Replacements in a nanobody modelled against chlorite dismutase

The target was a bacterial protein annotated as chlorite dismutase, possibly a single domain of it. The site examined here was mostly helical, with a few loop residues, and mixed aliphatic and aromatic side chains with polar and charged ones.

Target sequence: MVSKNHPLAQLFRNLVERAFVISLRWDDPQVVDYLSDLLLKFVHMRELYKLRDLRGRPLEEVADMLYYADVRLGAQSFYQEREVHRHIGDYTLFWTGVYPEALPRLRAHTRKDHLIDYVKQGKQSYYIVSLFDIGEWRDEAPLFRKLSEHFEVCMQGLYNVRQQWERMAAESFRRFRSEIERDLW

Starting nanobody sequence: EVQLVESGGGLVQPGGSLRLSCAASGRIFSIIYMAWYRQAPGKGRELVAGIRKNDSTLYADSVKGRFTISRDNAKNTLYLQMNSLRPEDTAVYYCVAYVAERSSSGGRLSIYYVYWGQGTLVTVSS

In silico complex, binder last:
Amino acid sequence: MVSKNHPLAQLFRNLVERAFVISLRWDDPQVVDYLSDLLLKFVHMRELYKLRDLRGRPLEEVADMLYYADVRLGAQSFYQEREVHRHIGDYTLFWTGVYPEALPRLRAHTRKDHLIDYVKQGKQSYYIVSLFDIGEWRDEAPLFRKLSEHFEVCMQGLYNVRQQWERMAAESFRRFRSEIERDLW
Amino acid sequence: EVQLVESGGGLVQPGGSLRLSCAASGRIFSIIYMAWYRQAPGKGRELVAGIRKNDSTLYADSVKGRFTISRDNAKNTLYLQMNSLRPEDTAVYYCVAYVAERSSSGGRLSIYYVYWGQGTLVTVSS
């Protein structure tokens, strides 16, 4: 978990506002908040792999996350199933938006994810999350509907954020890129 | 492909009861979750009740205690028993199924789809 006082929190908030509100002309405070938090959550990559199988091994492919949700969580709870689909949405949005250069490796022919369309699956997973519009989830369901319906716009905005972050020559971006390349290259 | 067909809607007086049915057919690997949604005129679609394959249930606060969701796995049929109906329950009621399907290549990958029925109108006259 990353606090709102994290050094990068204000940076990502400013970059997301510039990309979405100014450049894309999409002034939606809930979307801006969510995507800012998504960037902050995944900047150190460990949260991308926080889902674990029953042996404690990280679920590293969308295919494994979907299998786990179907086989293991489908009989246990609404909360757990919803949260796996939220994670799939976040995971696919992050890779397709922020760092699409990783996709050839993540979806390599030798991997299960070569059969998974990340954009289509991300849209579907966020749509699934939006269907749980009851109780504590009611107020956030419209947000996930918007993320599903505008997934490609979110991808473009996050890529704009990444380009500006990269152009700043920030040490934080160099560290982020180094972590990705070390894990995937 | 999965098809959902609702039935049981109609006109009823306040305080009355109706039982909705939704028959699921087609190529089904695993139905994870089925639910009833409703849409009143001029409003968005909202969840009414849901049921998982382990029979755990969810209810909207507005119907809790009055509506009961159930299913018959042998018939692949979802039910909604609606008691103590009120004018604000007037809506088109939709059945939805959240289905895991295997990939077209026959592999172990599950792909999640959401299927909707055509809807059945419930009118609670006042």
């Amino acid at each position: 978990m990353v606090s709102k006082n994290h050094p990068l929190a204000q940076l990502f908030r400013n970059l997301v506002e510039r990309a979405f509100v100014i450049s894309l002309r999409w002034d939606d405070p809930q979307v801006v908040d969510y995507l800012s938090d998504l960037l902050l959550k995944f900047v150190h990559m460990r949260e991308l792999y926080k889902l674990r199988d029953l042996r404690g091994r990280p679920l590293e492919e969308v295919a494994d996350m979907l299998y786990y949700a179907d086989v293991r969580l489908g009989a246990q709870s609404f909360y757990q199933e919803r949260e796996v689909h939220r994670h799939i949405g976040d995971y696919t949005l992050f890779w397709t938006g922020v760092y699409p250069e990783a996709l050839p490796r993540l979806r390599a022919h030798t991997r299960k994810d070569h059969l998974i369309d990340y954009v289509k699956q991300g849209k579907q997973s966020y749509y699934i999350v939006s269907l749980f519009d009851i109780g504590e989830w009611r107020d956030e369901a419209p947000l996930f509907r918007k993320l599903s319906e505008h997934f490609e716009v979110c991808m473009q905005g996050l890529y704009n954020v990444r380009q500006q972050w990269e152009r700043m020559a920030a040490e934080s971006f160099r560290r982020f890129r180094s972590e990705i390349e070390r894990d995937l290259w | 492909e999965v098809q959902l067909v609702e039935s049981g809607g109609g006109l009823v007086q306040p305080g009355g009861s109706l039982r909705l049915s939704c028959a699921a057919s087609g190529r089904i690997f695993s139905i994870i979750y089925m639910a009833w949604y409703r849409q009143a005129p001029g409003k968005g679609r909202e969840l009414v009740a849901g049921i998982r394959k382990n029979d755990s249930t969810l209810y909207a606060d507005s119907v809790k205690g009055r509506f009961t969701i159930s299913r018959d796995n042998a018939k692949n049929t979802l039910y909604l028993q609606m008691n103590s109906l009120r004018p604000e329950d007037t809506a088109v009621y939709y059945c939805v199924a959240y289905v895991a399907e295997r990939s077209s290549s026959g592999g172990r990958l599950s792909i999640y789809y959401v299927y909707w029925g055509q809807g059945t109108l419930v009118t609670v006259s006042s």

Residues were numbered sequentially along each chain, not by an antibody scheme. All structures and binding outcomes were computer predictions, not measurements. Each candidate was made from the incumbent, the best design up to that point, and compared with it.

Candidate 1 carried R52W in CDR2. The starting nanobody could not be placed reliably on the target, so its Arg52 had no assignable contacts. The replacement was predicted to impair binding and was dropped. With tryptophan the placement remained uncertain, leaving no structural explanation.

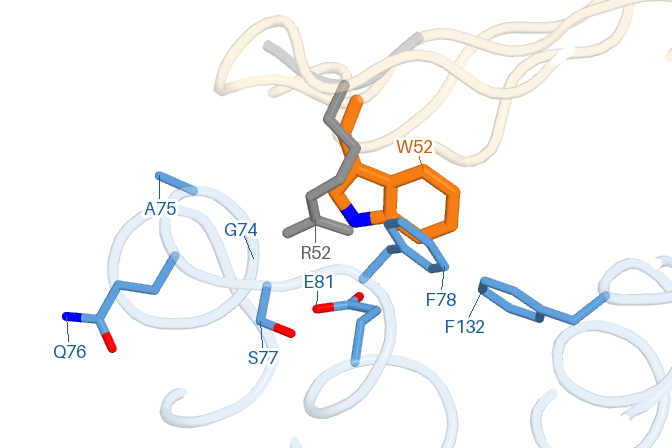
R52W near target Phe78, Glu81 and Phe132, with the old side chain in gray, the new one in orange and target residues in blue. Dashes in these pictures mark polar contacts in a single prediction; the description keeps to bonds found in a majority of the models.

Candidate 2 combined R52N with I111F in CDR3, again on the starting design, where neither old residue had a dependable partner. Predicted affinity increased, and this became the incumbent. The nanobody now took a defined position, with Asn52 against target Phe78 and Phe111 grazing target Leu115 and Ile116. A short, neutral amide may have fitted beside Phe78 more easily than a long, charged arginine, but the credit could not be divided between the replacements.

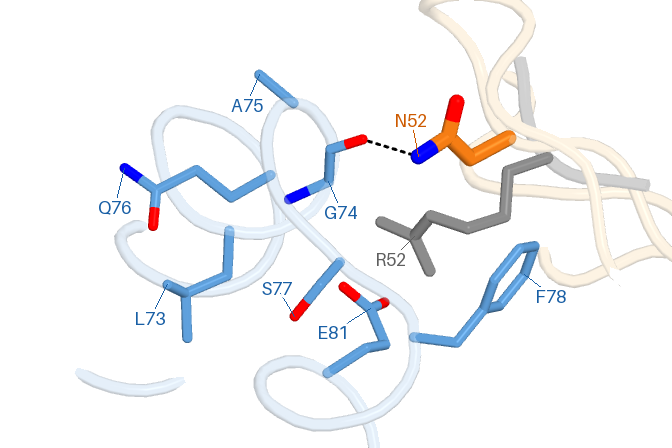
R52N beside the target stretch from Leu73 to Phe78, and Glu81.

Candidate 3 paired Y59S in CDR2 with Y112L in CDR3. Tyr59 had only brushed target Ile134, while Tyr112 had rested on target Leu66 and Asp70 and hydrogen-bonded to the Leu66 backbone. The pair came out behind in the prediction and was discarded. Ser59 kept the marginal contact, and Leu112 lay against target His85, with its backbone hydrogen-bonded to target Gln124. Losing the well-engaged ring at 112 seemed the likelier cost, although that replacement was not tested alone.

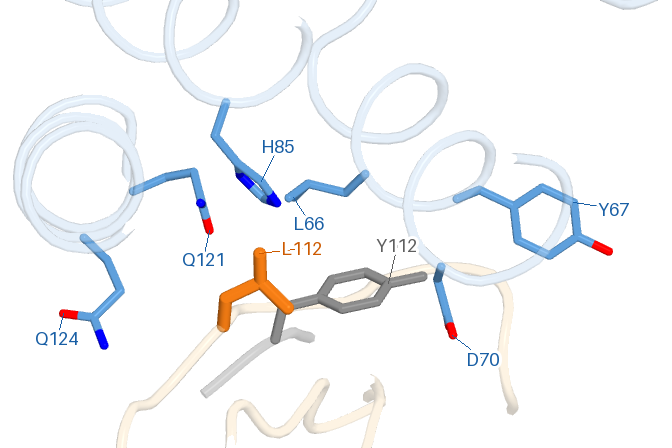
Y112L among target Leu66, Asp70, His85 and Gln124.

Candidate 4 made the replacement T57S in CDR2, where threonine had been in faint contact with target Phe78. Predicted affinity decreased, so the threonine stayed. Serine, which lacks only a methyl group, touched Phe78 just as lightly, and the contacts did not explain the difference.

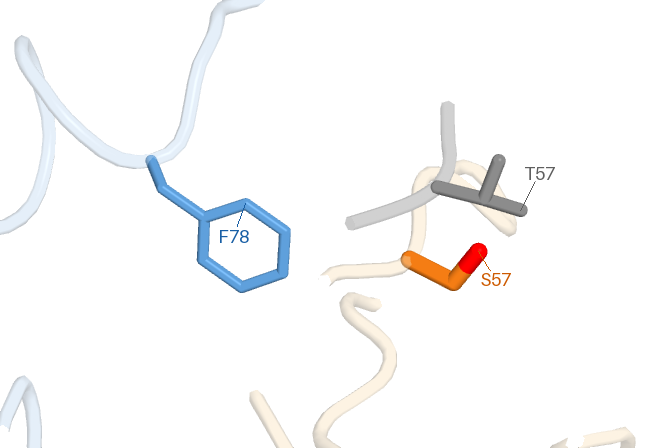
T57S next to target Phe78.

Candidate 5 introduced Y33T in CDR1. The tyrosine had leaned on two target aromatics, Phe78 and Phe132. The change was predicted to boost binding and was carried forward. Thr33 gave up Phe132 but still met Phe78 and added a hydrogen bond to target Glu81, while binder Ala100 came to rest on target Asp70. The shorter side chain probably put a hydroxyl within reach of the Glu81 carboxylate, and may have let the neighbouring CDR3 settle closer.

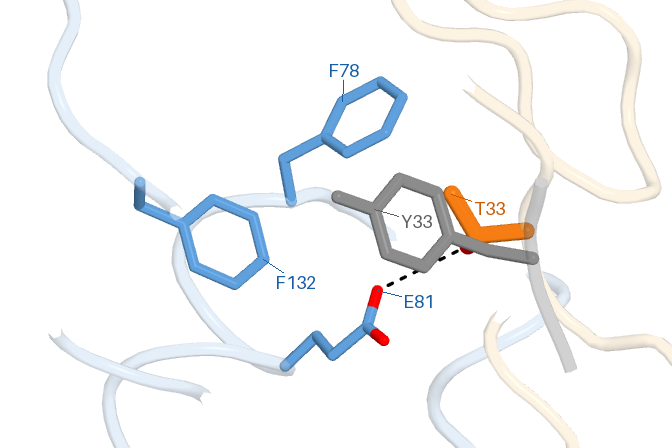
Y33T with target Phe78, Glu81 and Phe132.

Candidate 6 joined N54S in CDR2 to Y112E. Asn54 had lain against target Ala75 and hydrogen-bonded to its backbone, and in this incumbent Tyr112 had contacted target Leu66, His85 and Ile128. Together the replacements were predicted to diminish binding, and neither was kept. Ser54 lost the hydrogen bond and hardly reached Ala75. Glu112 retained Ile128, hydrogen-bonded to His85 and made a backbone hydrogen bond to target Gln124, but left Leu66. Binder Ala100 and Arg108 came away from target Asp70 and Tyr67 respectively, and binder Ser110 lost its hydrogen bond to Asp70. The new polar bonds apparently did not compensate for loosening both loops.

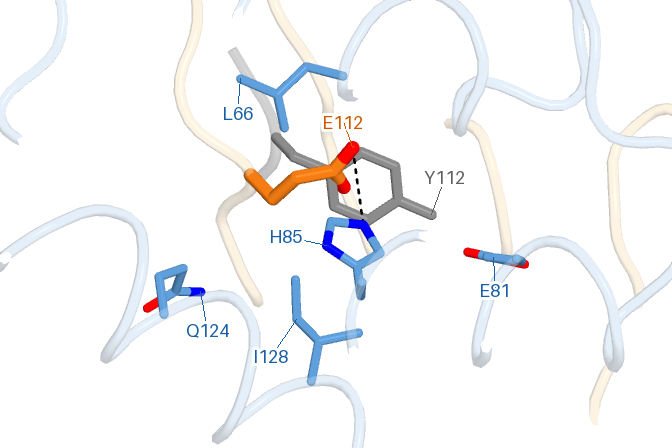
Y112E among target Leu66, His85, Gln124 and Ile128.

Candidate 7 tested D55G, at a CDR2 aspartate with no lasting contact with the target. It came out ahead in the prediction and became the incumbent. Gly55 had no regular partner either, but binder Ile32 now sat against target Gly74. The effect was presumably indirect. Glycine allows backbone angles that other residues disfavor and may have eased the CDR2 turn, or removing a negative charge may have helped near a site bearing acidic residues.

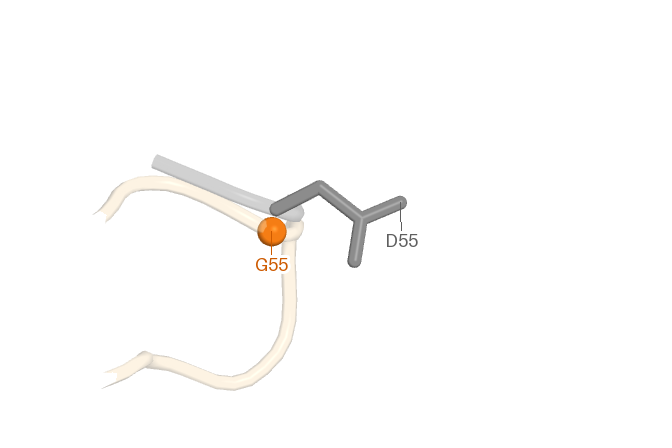
D55G, with no target residue close enough to be drawn.

Candidate 8 changed two CDR2 positions, N52F and S56A. Asn52 had rested on target Phe78, which Ser56 had only skimmed. Predicted affinity decreased sharply, and the incumbent stood. Phe52 spread across target Gln76, Ser77, Phe78 and Glu81, while Ala56 remained peripheral. Binder Thr33 regained a contact with Phe78 and binder Glu46 formed a salt bridge with target Arg138. However, binder Asn54 lost both its packing and its hydrogen bond at target Ala75, and binder Ile32 left target Gly74. The large ring may have wedged its neighbours off the target, though a contribution from S56A could not be excluded.

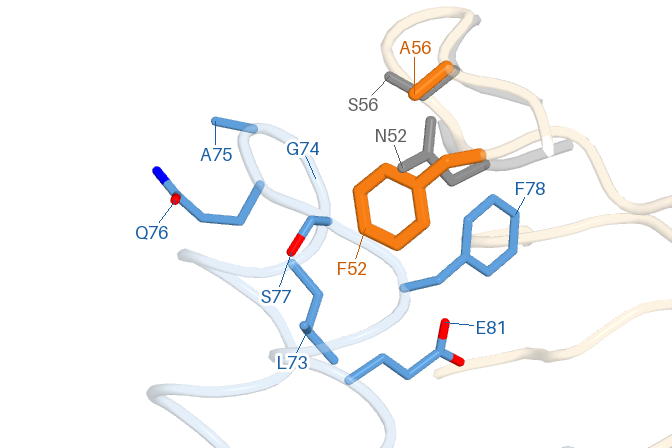
N52F and S56A alongside target Ala75, Gln76, Ser77, Phe78 and Glu81.

Candidate 9 carried L58W in CDR2 and S110V in CDR3. Leu58 had spanned target Phe78 and Ile134, and Ser110 had sat against target Asp70 and hydrogen-bonded to it. This candidate fell far behind in the prediction and was set aside. The nanobody no longer had a credible placement. Tryptophan may have been too bulky for the leucine's space, and valine has no hydroxyl to offer a carboxylate, so either or both could have been responsible.

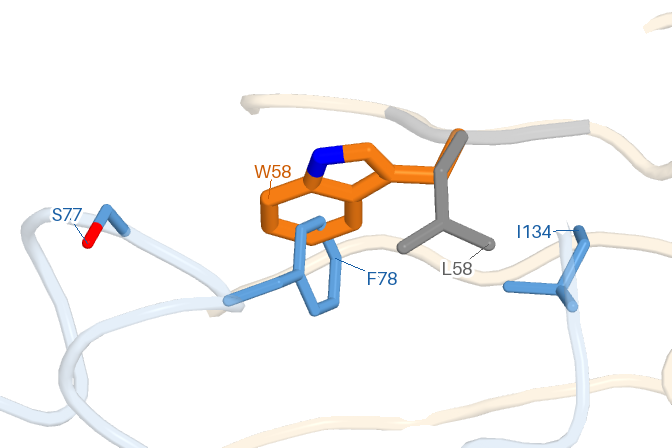
L58W laid onto the earlier design's pose, near target Ser77, Phe78 and Ile134.

Candidate 10 removed a hydroxyl through Y112F. By this stage Tyr112 had nestled among target Leu66, Ala69, Asp70, His85 and Ile128, with hydrogen bonds to the backbones of Ala69 and Asp70. The replacement was predicted to improve binding and was adopted. Phe112 lost those bonds and the Ile128 contact, kept the other packing, and hydrogen-bonded through its backbone to target Gln124. Leucine and glutamate had made that same bond in candidates that came out behind, so it was unlikely to be the whole reason. More plausibly, the pocket suited an aromatic ring, which seated better without the hydroxyl.

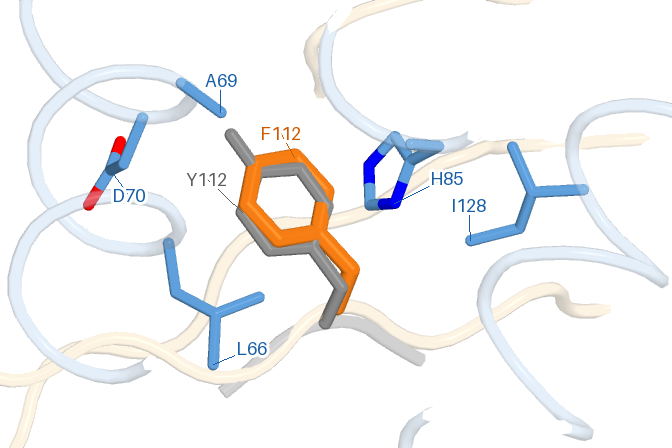
Y112F among target Leu66, Ala69, Asp70, His85 and Ile128.

Candidate 11 applied S110K to the serine that lay against target Asp70 and hydrogen-bonded to it. The change was predicted to impair binding severely and was not retained. Lys110 formed no salt bridge with Asp70 and made only glancing contact with target Leu66, Ile116 and Gln121. Binder Arg102, Arg108 and Leu109 lost their packing on target Asp70, Tyr67 and Ala63 respectively, while binder Phe111 reached target Lys120 and Gln121 and binder Ile32 reached Asp70. Despite its complementary charge, lysine seemed too long for the serine's place and probably displaced CDR3.

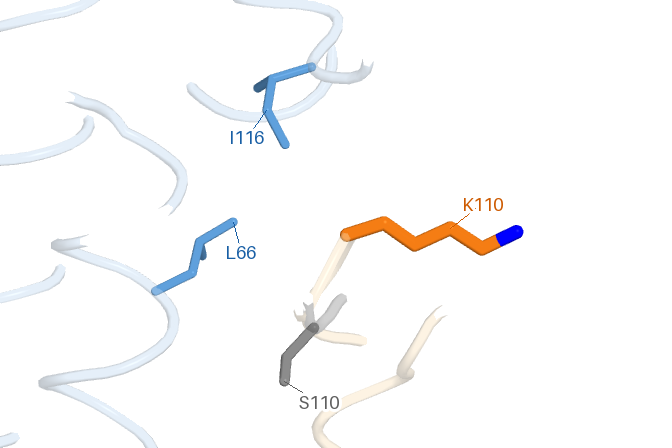
S110K near target Leu66 and Ile116, with the old binder laid onto the new pose.

Candidate 12 combined S103D and L109I in CDR3. Ser103 had no consistent partner, whereas Leu109 had pressed against target Ala63 and Leu115. Predicted affinity decreased, leaving the incumbent in place. Asp103 just reached Leu115, and Ile109 shifted to target Leu66, Tyr67 and Asp70. Binder Ile32 met Asp70, binder Lys53 formed a salt bridge with it, and binder Arg108 traded Tyr67 for target Lys112. Meanwhile Asp70 lost its packing with binder Arg102 and its hydrogen bond from binder Ser110. The new partners appeared to be poor substitutes for the original CDR3 arrangement.

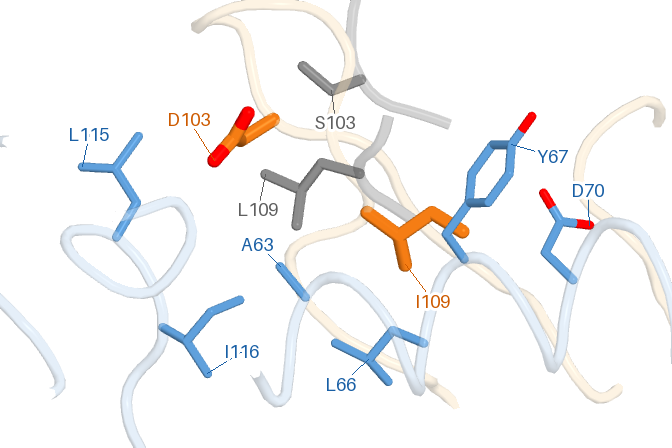
L109I and S103D with target Ala63, Leu66, Tyr67, Asp70 and Leu115.

Candidate 13 carried L109I alone, again replacing the leucine that touched target Ala63 and Leu115. It came out behind in the prediction, and leucine was retained. Ile109 moved onto target Leu66 and Asp70, and binder Phe111 gained target Lys120, Gln121 and Gln124. Binder Ala100 and Arg102 lost their packing on Asp70, as did binder Arg108 on target Tyr67. This replacement was therefore enough to disturb the modelled loop without S103D, perhaps because isoleucine branches closer to the backbone than leucine does.

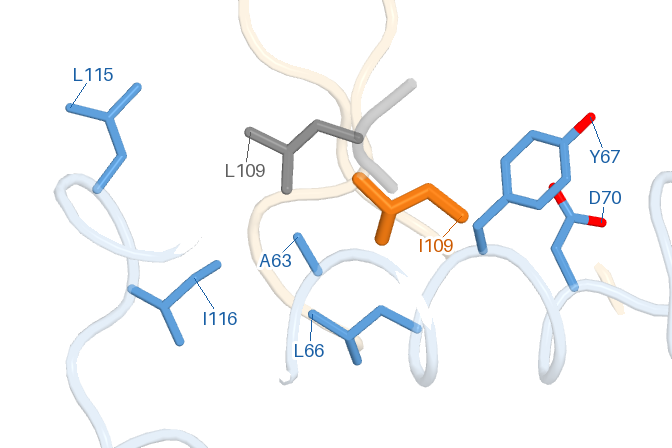
L109I with target Ala63, Leu66, Asp70 and Leu115.

Candidate 14 introduced S110F, exchanging the serine bonded to target Asp70 for an aromatic residue. It was predicted to diminish binding and was rejected. Phe110 lay on target Tyr67 instead. Binder Ile32 and Lys53 engaged Asp70, the latter by a hydrogen bond to its backbone, and binder Tyr98 gained target His85. Binder Ala100 and Arg102 lost their packing on Asp70, and binder Leu47 lost its backbone hydrogen bond to target Asp133. Taken with the valine and lysine candidates, this suggested that position 110 needed a small hydrogen-bond donor.

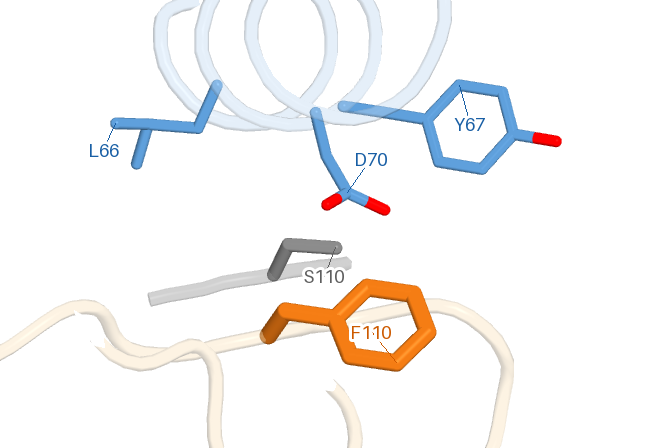
S110F beside target Leu66, Tyr67 and Asp70.

Candidate 15 tested K53N in CDR2, where lysine had made only a light contact with target Gly74. A large decrease in predicted affinity followed, and the lysine was kept. Asn53 grazed target Val71 and Arg72, binder Phe29 and Ile32 also engaged Arg72, and binder Phe112 gained target Ile128. Target Asp70 lost its packing with binder Ala100 and Arg102, as well as its salt bridge to Arg102. The lysine's own contact did not account for so large an effect, but its positive charge may have helped orient the loops near Asp70.

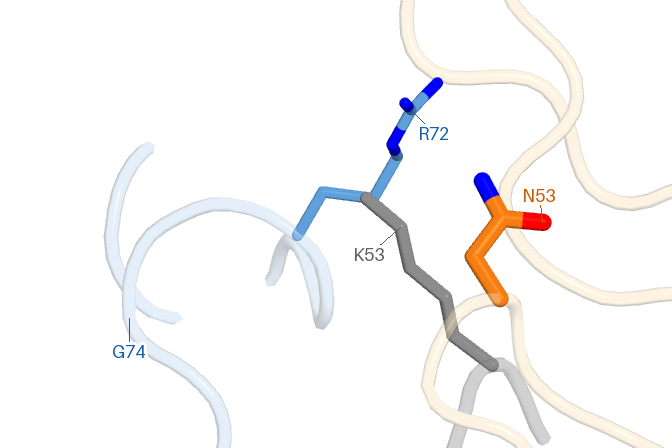
K53N near target Arg72 and Gly74.

Candidate 16 paired I32R in CDR1 with F112Y. Ile32 had rested on target Gly74, and Phe112 had contacted target Leu66, Ala69, Asp70 and His85, with a backbone hydrogen bond to target Gln124. The pair was predicted to impair binding and was dropped. Arg32 formed a salt bridge with Asp70 in place of the Gly74 contact. Tyr112 recovered target Ile128 and its bonds to the Ala69 and Asp70 backbones, but lost the Gln124 bond. Tyrosine had already trailed phenylalanine here, so the reversal probably contributed. The arginine did not make up for it, and its separate effect remained unknown.

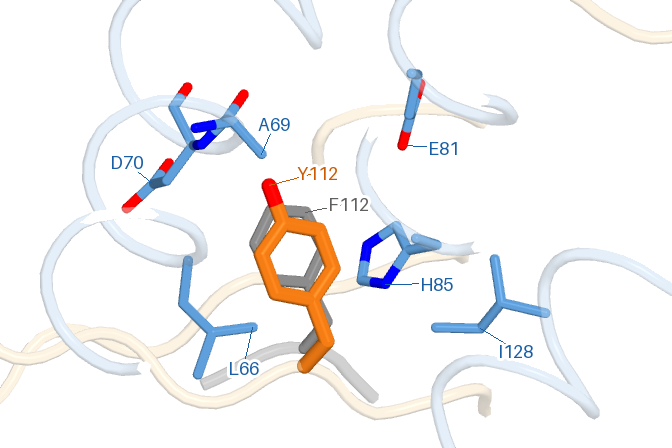
F112Y among target Leu66, Ala69, Asp70, His85 and Ile128.

The best design overall was candidate 10, carrying Y33T, R52N, D55G, I111F and Y112F. It came out far ahead of the starting nanobody in the prediction, and its interface was modelled with confidence.

Final nanobody sequence: EVQLVESGGGLVQPGGSLRLSCAASGRIFSIITMAWYRQAPGKGRELVAGINKNGSTLYADSVKGRFTISRDNAKNTLYLQMNSLRPEDTAVYYCVAYVAERSSSGGRLSFFYVYWGQGTLVTVSS

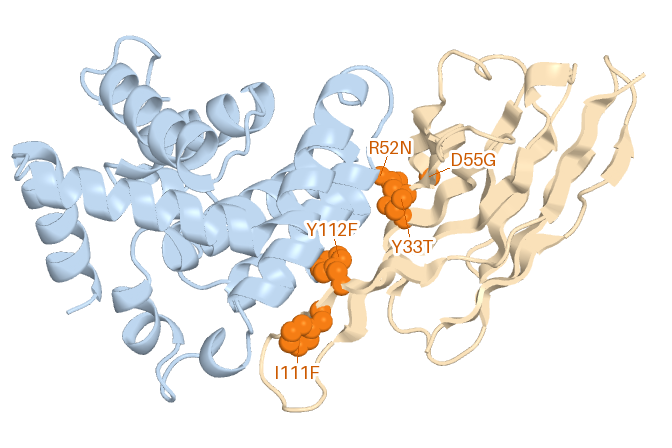
The whole final complex, with the target in pale blue, the binder in pale orange and the side chains that differ from the start as orange spheres.

The predictions favored a binder whose CDR3 gathered around target Asp70, with a small hydroxyl donor at Ser110, a salt bridge from Arg102 and close packing from Ala100. Largely nonpolar contacts flanked this polar centre. Binder Leu109 met target Ala63 and Leu115, binder Phe111 met target Ile116, and binder Arg108 lay on target Tyr67. Position 112 did best with a plain aromatic ring among target Leu66, Ala69, Asp70 and His85.

Along the target surface from Gly74 to Glu81, the favored design used compact polar side chains. Its Thr33 bonded to target Glu81, its Asn52 rested on target Phe78, and its Asn54 bonded to the backbones of target Ala75 and Gln76. Binder Ile32 covered target Gly74, and binder Leu58 bridged target Phe78 and Ile134. Lysine at 53, glycine at 55 and threonine at 57 were preferred despite little or no direct contact.

The rest of the modelled interface was never varied, so its preferences were untested. Binder Tyr98 and Val114 together covered target Tyr127, Ile128, Leu131 and Phe132. In the framework, Tyr37, Leu47 and Trp116 hydrogen-bonded to target Leu131, Asp133 and Tyr127 respectively, Glu46 paired with target Arg138, and Leu47 and Ala60 lay against target Ile134.

The predictions argued against bulky aromatics at binder positions 33 and 52, large side chains at 110, isoleucine at 109 and asparagine at 53. On the weaker evidence of paired replacements, they also disfavored serine at 54, tryptophan at 58 and nonaromatic residues at 112. Above all, they favored keeping CDR3 seated around target Asp70 over gaining new contacts at its expense.